# Substitutions in a nanobody against a Bacteroidota acyltransferase

The target was an acyltransferase from Bacteroidota.

Target sequence: MMINVTPIKRFHVGNHGIIEEHSVVNNGVGDILVRDNSLIGLRNTIIEPITIGNNAIIAQNVAFSGLNRNYENINCSIQKKDVSTAPTKIKDECWIGTKAVITTGLTVGKHSIIAAESVVTKDIPNYCIAAGNPASIIKKQNGNTKRWEKI

Starting nanobody, numbered sequentially: EVQLVESGGGLVQPGGSLRLSCAASGRTIIHYAMAWYRQAPGKGRELVAGIIFTTFIEYADSVKGRFTISRDNAKNTLYLQMNSLRPEDTAVYYCAAIDALIGVVNLDDEKSYTYWGQGTLVTVSS

Modelled complex:
Amino acid sequence: MMINVTPIKRFHVGNHGIIEEHSVVNNGVGDILVRDNSLIGLRNTIIEPITIGNNAIIAQNVAFSGLNRNYENINCSIQKKDVSTAPTKIKDECWIGTKAVITTGLTVGKHSIIAAESVVTKDIPNYCIAAGNPASIIKKQNGNTKRWEKI
Amino acid sequence: EVQLVESGGGLVQPGGSLRLSCAASGRTIIHYAMAWYRQAPGKGRELVAGIIFTTFIEYADSVKGRFTISRDNAKNTLYLQMNSLRPEDTAVYYCAAIDALIGVVNLDDEKSYTYWGQGTLVTVSS
């Protein structure tokens, strides 16, 4: 595991946080804040600003993609100040599946699951299962019965 | 790697209660999807109850309303409270875990579970 910390950006991992082998964590672009009991699996690269809640799981080889970076969009003059300061938010008790891709600046709501190899391009509500490329909601938890129901 | 050890099985009369425990070691269970399976004599293993995190819970129809799955992350232990036991609940009960890094979310898929305990026998008879 390689950790590069700059003096002007925050890097924090809460109690009982785990970052697995071959992951790279670098706060050069912005703050990286990981709360308690969260797992960052093997071969993740976290160089974008991110907040990860409590008891969250980032599986292996997850990518955080800055789709609006200048090198990816030849027709766009993007005001980098606003984009580079918008953290990705992975809320409490989320499970981000292996090889999923999360567009930076999005929020994945609490108690939500992103299926393996999914590409998330929009915010994901609380208590949802999302899958596909682009990802769509395929199940939601019924608040009354606590069952996971197909949409 | 996680190791799972079940306890709390035994002989109980119909209508009785038991609480099964599954002590985990090696890694915290917070990072695993967990389940109880059971195998009656001469039958295949079947899901009894499964849990992801604290709130995503599924029960087999045959135990719904009678059994409660829970876990205590501080004690690294999974529980199954079994009430109103019936003779057909007689089985070996197994604790099982799915590694979160595999990304499988179907609790009723026996083949997805990579870690299993050795089981604890529950016998419900007069």

All structures were modeled, and the effects on binding were estimated from them without experimental testing.

## Tryptophan in place of Val105

Tryptophan in place of Val105 in CDR3 left predicted affinity essentially unchanged. The valine had rested against target Trp95 and Ile113. The candidate could not be positioned reliably, and the starting design remained the parent.

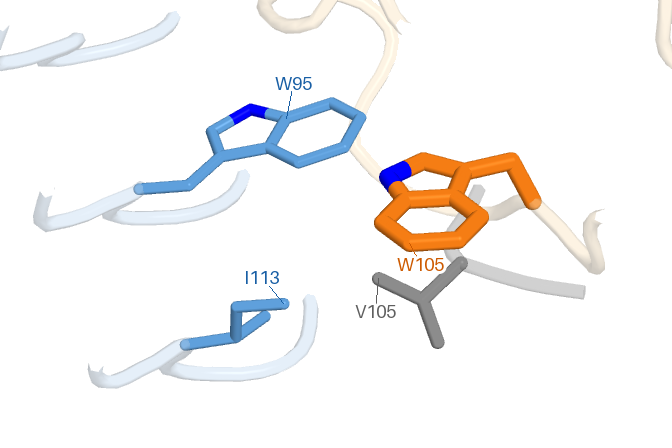
Tryptophan (orange) in place of Val105 (gray), overlaid on the parent's pose beside target Trp95 and Ile113 (blue). The close-ups each come from a single predicted structure, whose polar contacts are dashed; the discussion ignores those that don't recur across predictions.

## Glutamate in place of Phe53

Glutamate in place of Phe53 in CDR2 was disfavored by the calculation. The phenyl ring had covered target Ile57, Glu93, Cys94 and Trp95. Although the new pose was uncertain, a carboxylate probably suited this largely nonpolar patch poorly, particularly beside another glutamate.

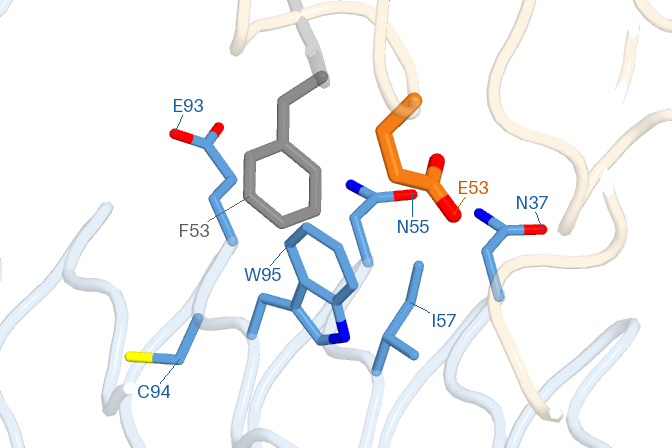
Glutamate in place of Phe53, with target Ile57, Glu93, Cys94 and Trp95.

## Lysine in place of Arg27

With lysine in place of Arg27 in CDR1, predicted affinity decreased. The arginine had formed a salt bridge with target Glu20. Lysine preserved the charge, and without a dependable pose the loss went unexplained.

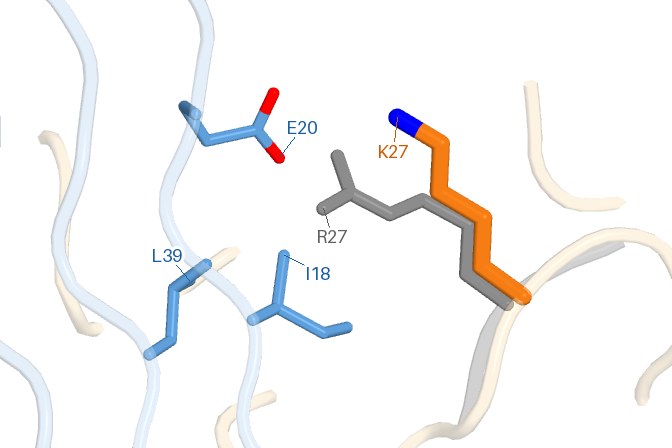
Lysine in place of Arg27, overlaid on the parent's pose near target Ile18, Glu20 and Leu39.

## Serine, tyrosine and tryptophan in place of Thr55, Phe56 and Val105

A candidate with serine in place of Thr55, tyrosine in place of Phe56 and tryptophan in place of Val105 was expected to be a stronger binder and became the parent.

In CDR2, Ser55 kept the hydrogen bond to target His111, added packing against target Tyr127, and switched its backbone hydrogen bond from target Gln141 to Trp148. Phe56 had packed only against that tryptophan, whereas Tyr56 also reached target Ile113 and Ile129 and hydrogen-bonded to target Lys139. Trp105 retained the valine's partners. Elsewhere, binder Glu58 gained a salt bridge to target Lys139, while binder Arg27 lost its own. Since Trp105 alone had been neutral, the CDR2 substitutions probably contributed.

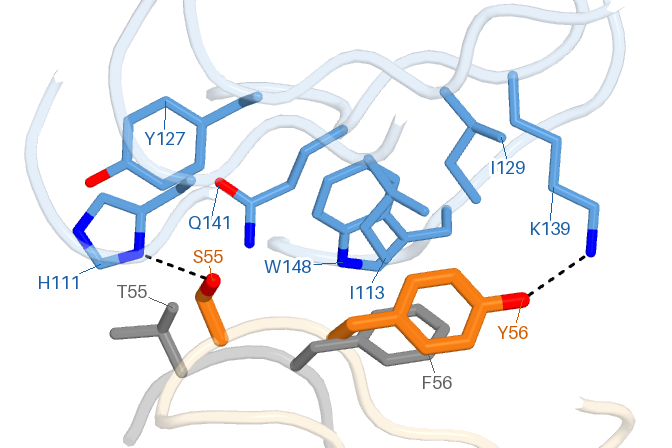
Serine and tyrosine in place of Thr55 and Phe56, with target His111, Tyr127, Lys139 and Trp148.

## Lysine, arginine and glutamine in place of Arg27, Tyr56 and Ile57

Combining lysine in place of Arg27, arginine in place of Tyr56 and glutamine in place of binder Ile57 sharply decreased predicted affinity. Of the three original residues, only Tyr56 had made substantial contact. Exchanging its ring for a positive charge near target Lys139 was a plausible cause, but the pose was unreliable and that substitution was not isolated.

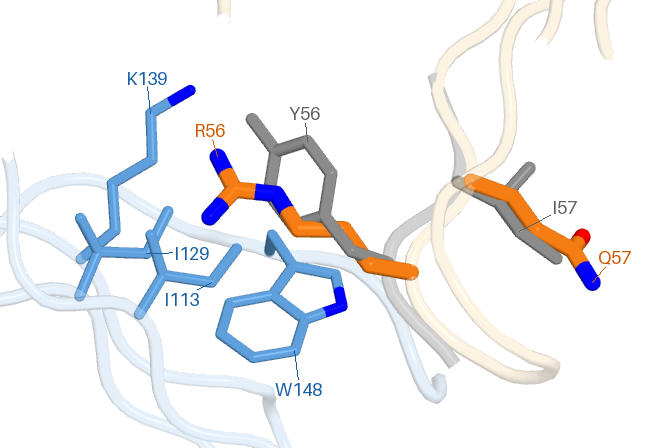
Arginine and glutamine in place of binder Tyr56 and Ile57, overlaid on the parent's pose with target Ile113, Ile129, Lys139 and Trp148.

## Aspartate in place of Ser55

The calculation disfavored aspartate in place of Ser55. Hydrogen bonds to target His111 and Trp148 survived, but packing against target His111 and Tyr127 disappeared, as did a hydrogen bond from binder Thr54 to target Glu93. The added charge may have been unwelcome near that acidic residue.

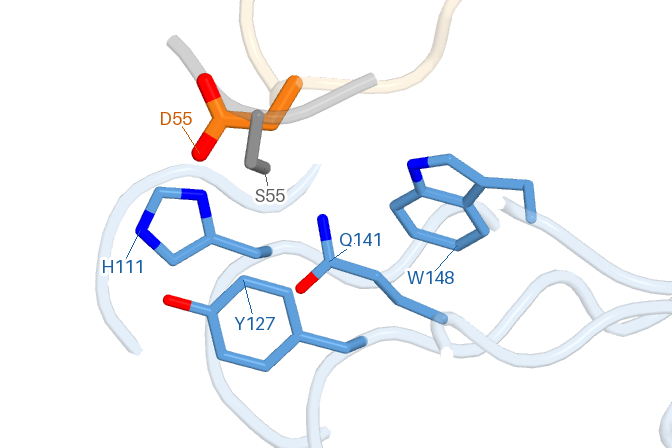
Aspartate in place of Ser55, with target His111, Tyr127, Gln141 and Trp148.

## Tryptophan in place of Ala100

Tryptophan in place of Ala100 in CDR3 made little difference to predicted affinity and was not retained. Alanine had touched target Ile57 and Trp95. The indole gave up the latter and spread across target Glu20, Leu39, Ile40 and Gly41, while binder Leu101 lost contact with target Leu39. These gains and losses may have canceled.

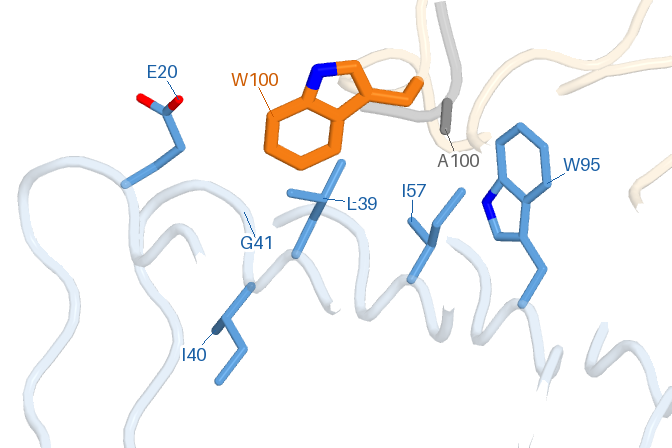
Tryptophan in place of Ala100, with target Glu20, Leu39, Ile57 and Trp95.

## Isoleucine in place of His31

Predicted affinity held steady with isoleucine in place of His31 in CDR1, and the parent was kept. Histidine had hydrogen-bonded to the backbone of target Asn37 and lain against target Leu39 and Ile57. Isoleucine found no lasting partner, but new packing by binder Ile29 and a restored salt bridge from binder Arg27 possibly compensated.

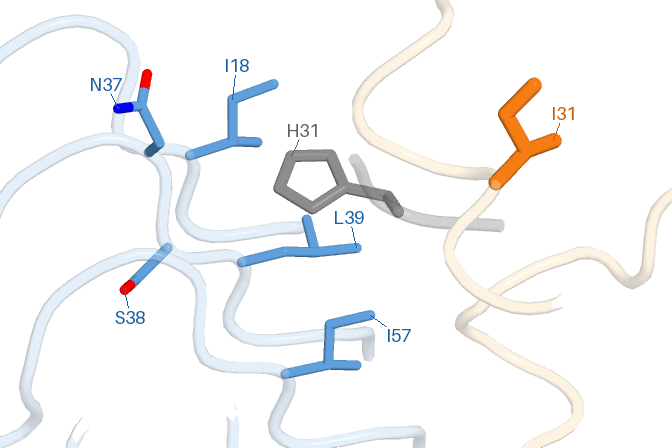
Isoleucine in place of His31, with target Asn37, Leu39 and Ile57.

## Phenylalanine in place of Tyr56

Restoring phenylalanine in place of Tyr56 was expected to give a weaker binder. The ring still met target Ile113, Ile129 and Trp148, but the hydrogen bond to target Lys139 was gone, and binder Ser55 no longer packed against target Tyr127. This reversion isolated the tyrosine hydroxyl as a useful group.

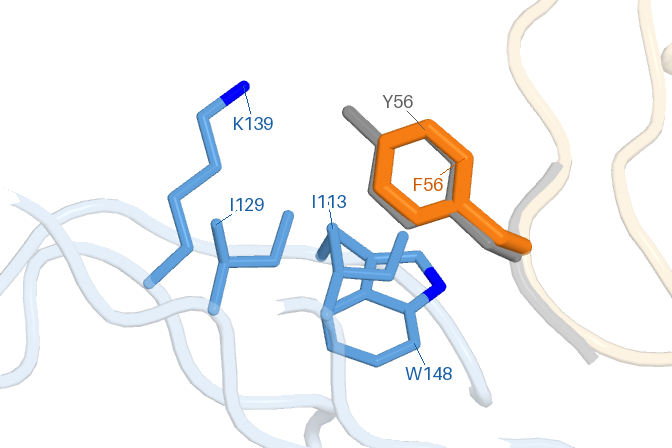
Phenylalanine in place of Tyr56, with target Ile113, Ile129, Lys139 and Trp148.

## Serine in place of Thr54

Serine in place of Thr54 in CDR2 was neither favored nor disfavored by the calculation, so threonine stayed. Both residues hydrogen-bonded to target Glu93 through backbone and side chain, suggesting that the methyl group was dispensable.

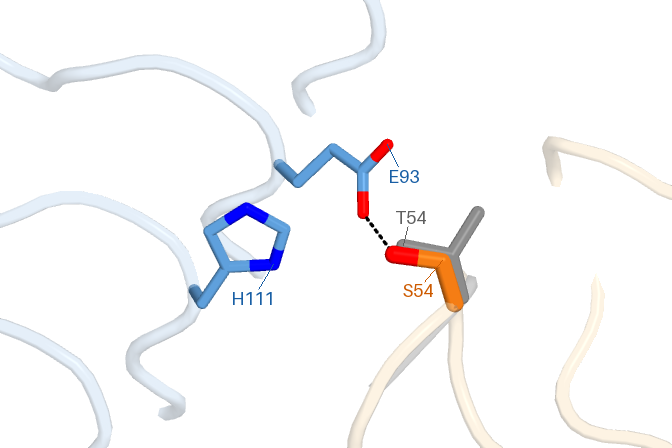
Serine in place of Thr54, with target Glu93 and His111.

## Tyrosine in place of Gly103

Tyrosine in place of Gly103 in CDR3 decreased predicted affinity. Glycine had only grazed target Thr98. The new ring reached target Trp95, but binder Leu101 lost its backbone hydrogen bond to target Gln60, and binder Trp105 lost contact with target Ile113. The loop may have needed glycine's small size or flexibility.

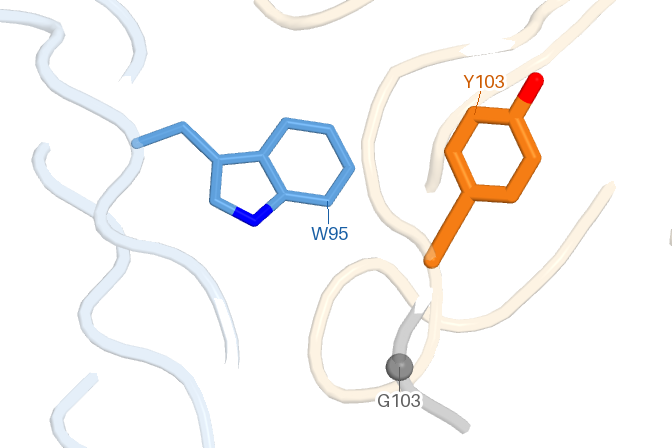
Tyrosine in place of Gly103 near target Trp95, with the parent overlaid on the candidate's pose.

## Serine in place of Glu58

The candidate with serine in place of Glu58 in CDR2 was expected to bind more weakly. Short and uncharged, serine made no persistent contact, and loss of the salt bridge to target Lys139 was the likely cause.

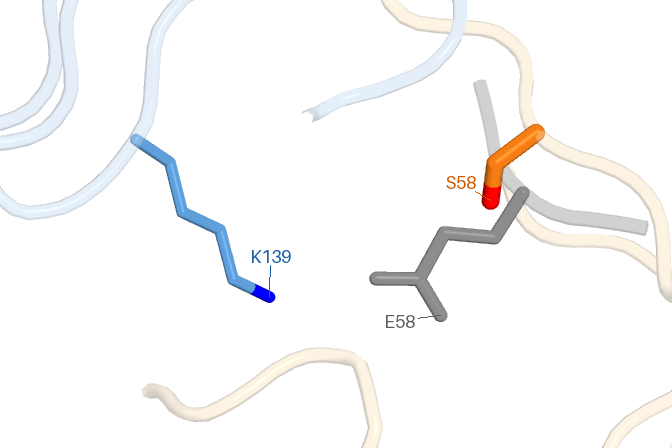
Serine in place of Glu58, with target Lys139.

## Tryptophan in place of Phe53

Tryptophan in place of Phe53 was disfavored by the calculation. The indole stayed against target Ile57, Cys94 and Trp95 and added a hydrogen bond to the backbone of target Asn55. However, packing against target Glu93 was lost, along with the bond between binder Leu101 and target Gln60. The larger ring may have shifted the fit of the loops.

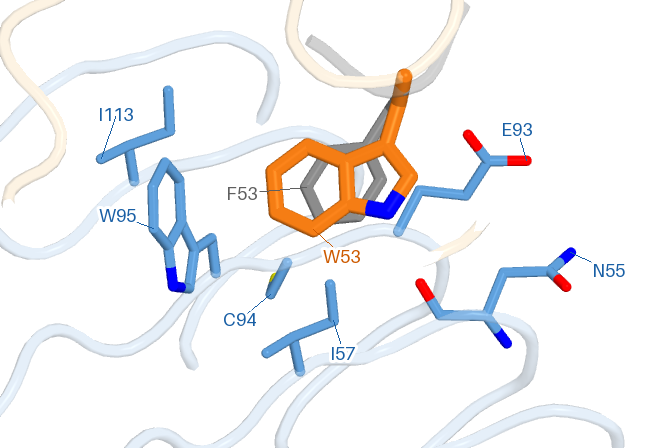
Tryptophan in place of Phe53, with target Asn55, Ile57, Glu93, Cys94 and Trp95.

## Tyrosine, serine and phenylalanine in place of Ile30, Leu101 and Trp105

Together, tyrosine in place of Ile30, serine in place of Leu101 and phenylalanine in place of Trp105 left predicted affinity about level, and none was kept. In CDR1, position 30 moved from target Asn55 to Asn37. Ser101 maintained a backbone bond to target Gln60 but surrendered leucine's packing against target Glu20, Leu39, Gly41 and Ala59. Phe105 preserved the tryptophan's contacts. Opposing effects could not be excluded.

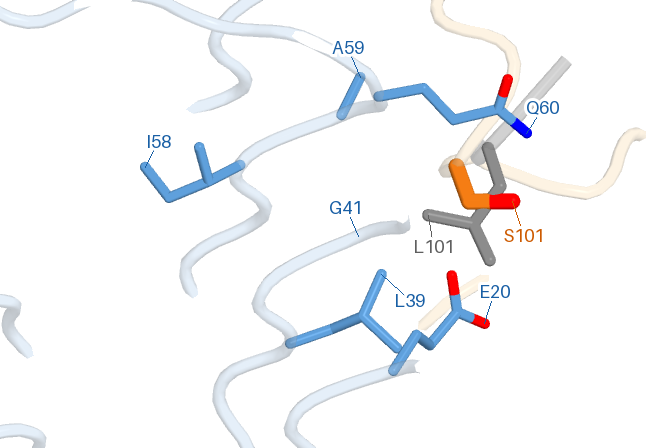
Serine in place of Leu101, with target Glu20, Leu39, Ala59 and Gln60.

## Methionine in place of Ile57

Methionine in place of binder Ile57 had no appreciable effect on predicted affinity and was not adopted. Both side chains merely brushed target Trp148, consistent with a peripheral role for this CDR2 position.

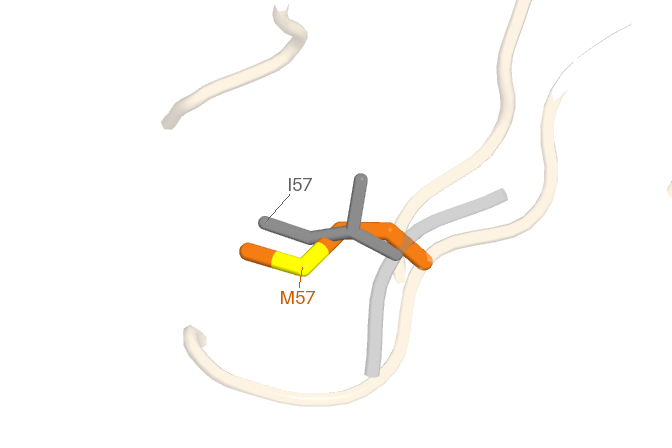
Methionine in place of binder Ile57, with no target residue close enough to show.

## Valine in place of Ile29

With valine in place of Ile29 in CDR1, predicted affinity increased, and this candidate became the parent. Neither residue touched the target consistently. Binder Ala100 gained a backbone hydrogen bond to target Trp95, but that bond had also appeared in neutral and disfavored candidates, so the contacts did not explain the gain.

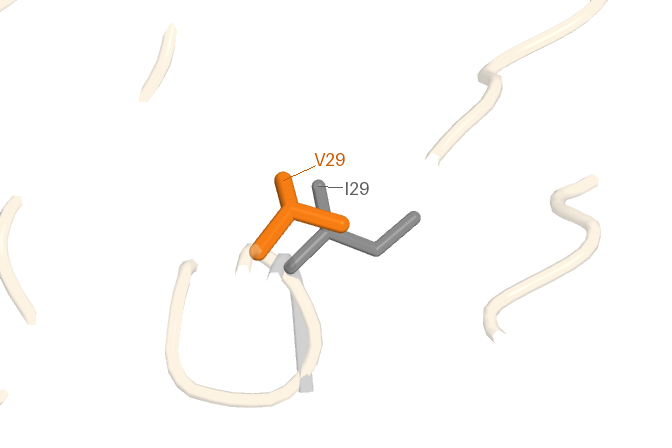
Valine in place of Ile29, with no target residue near enough to draw.

## Leucine, aspartate and asparagine in place of Ile30, Leu101 and Ile102

A candidate carrying leucine in place of Ile30, aspartate in place of Leu101 and asparagine in place of Ile102 was expected to be a much weaker binder. Positions 30 and 102 made marginal contact at most, before or after. Asp101 lost leucine's packing against target Leu39 and brought a negative charge close to target Glu20. Repulsion was a plausible cause, since uncharged serine had been tolerated here, although neither substitution was tested alone.

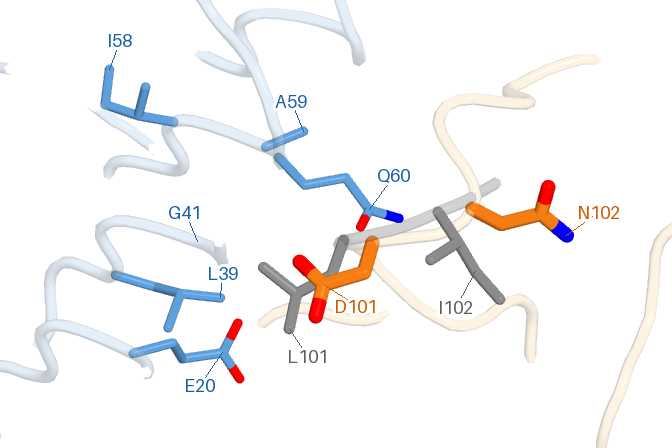
Aspartate and asparagine in place of Leu101 and Ile102, with target Glu20, Leu39 and Gln60.

## Asparagine in place of Val104

Asparagine in place of Val104 in CDR3 was favored by the calculation and retained. Valine had scarcely reached target Trp95, whereas the amide hydrogen-bonded to the backbone of target Ala116, probably giving the loop another anchor. The salt bridge between binder Arg27 and target Glu20 also returned.

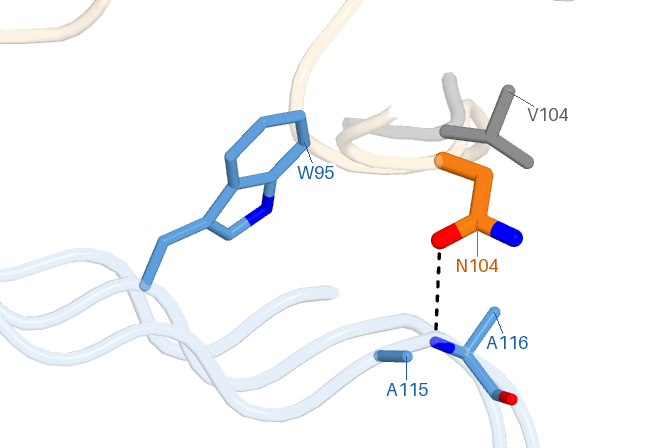
Asparagine in place of Val104, with target Trp95, Ala115 and Ala116.

## The final design and the target's preferences

The best design carried Val29, Ser55, Tyr56, Asn104 and Trp105. It was expected to bind far more strongly than the starting nanobody, and its interface was modeled with moderate confidence.

Final sequence: EVQLVESGGGLVQPGGSLRLSCAASGRTVIHYAMAWYRQAPGKGRELVAGIIFTSYIEYADSVKGRFTISRDNAKNTLYLQMNSLRPEDTAVYYCAAIDALIGNWNLDDEKSYTYWGQGTLVTVSS

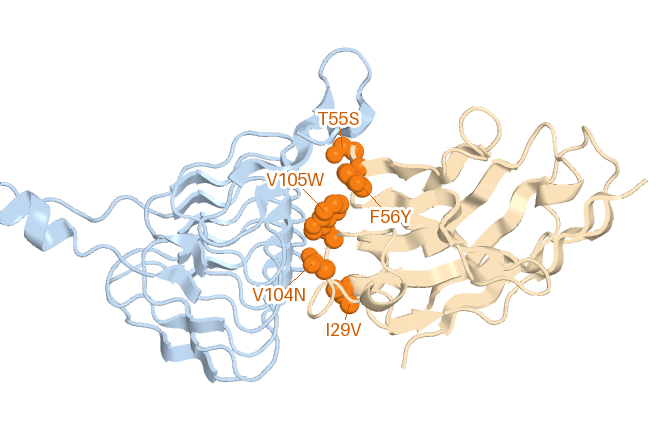
The final complex, with the target in pale blue, the binder in pale orange and the substituted side chains as orange spheres.

The predictions favored nonpolar coverage of target Trp95 and its surroundings, supplied chiefly by binder Ile52, Phe53, Ala100 and Trp105. Phenylalanine was preferred to glutamate or tryptophan at position 53, while positions 100 and 105 accepted hydrophobic side chains of different sizes.

Around this core, the calculation favored well-matched polar groups: small hydroxyl-bearing residues at 54 and 55 for target Glu93 and His111, tyrosine at 56 for target Lys139, and asparagine at 104 for the backbone of target Ala116. Binder Arg27 and Glu58 were preferred to their replacements, although their salt bridges came and went, and only that of Arg27 appeared in the final model.

The predictions argued against negative charge at binder positions 53 and 55 and a bulky ring at 103. On the weaker evidence of combined substitutions, they also disfavored positive charge at 56 and negative charge at 101.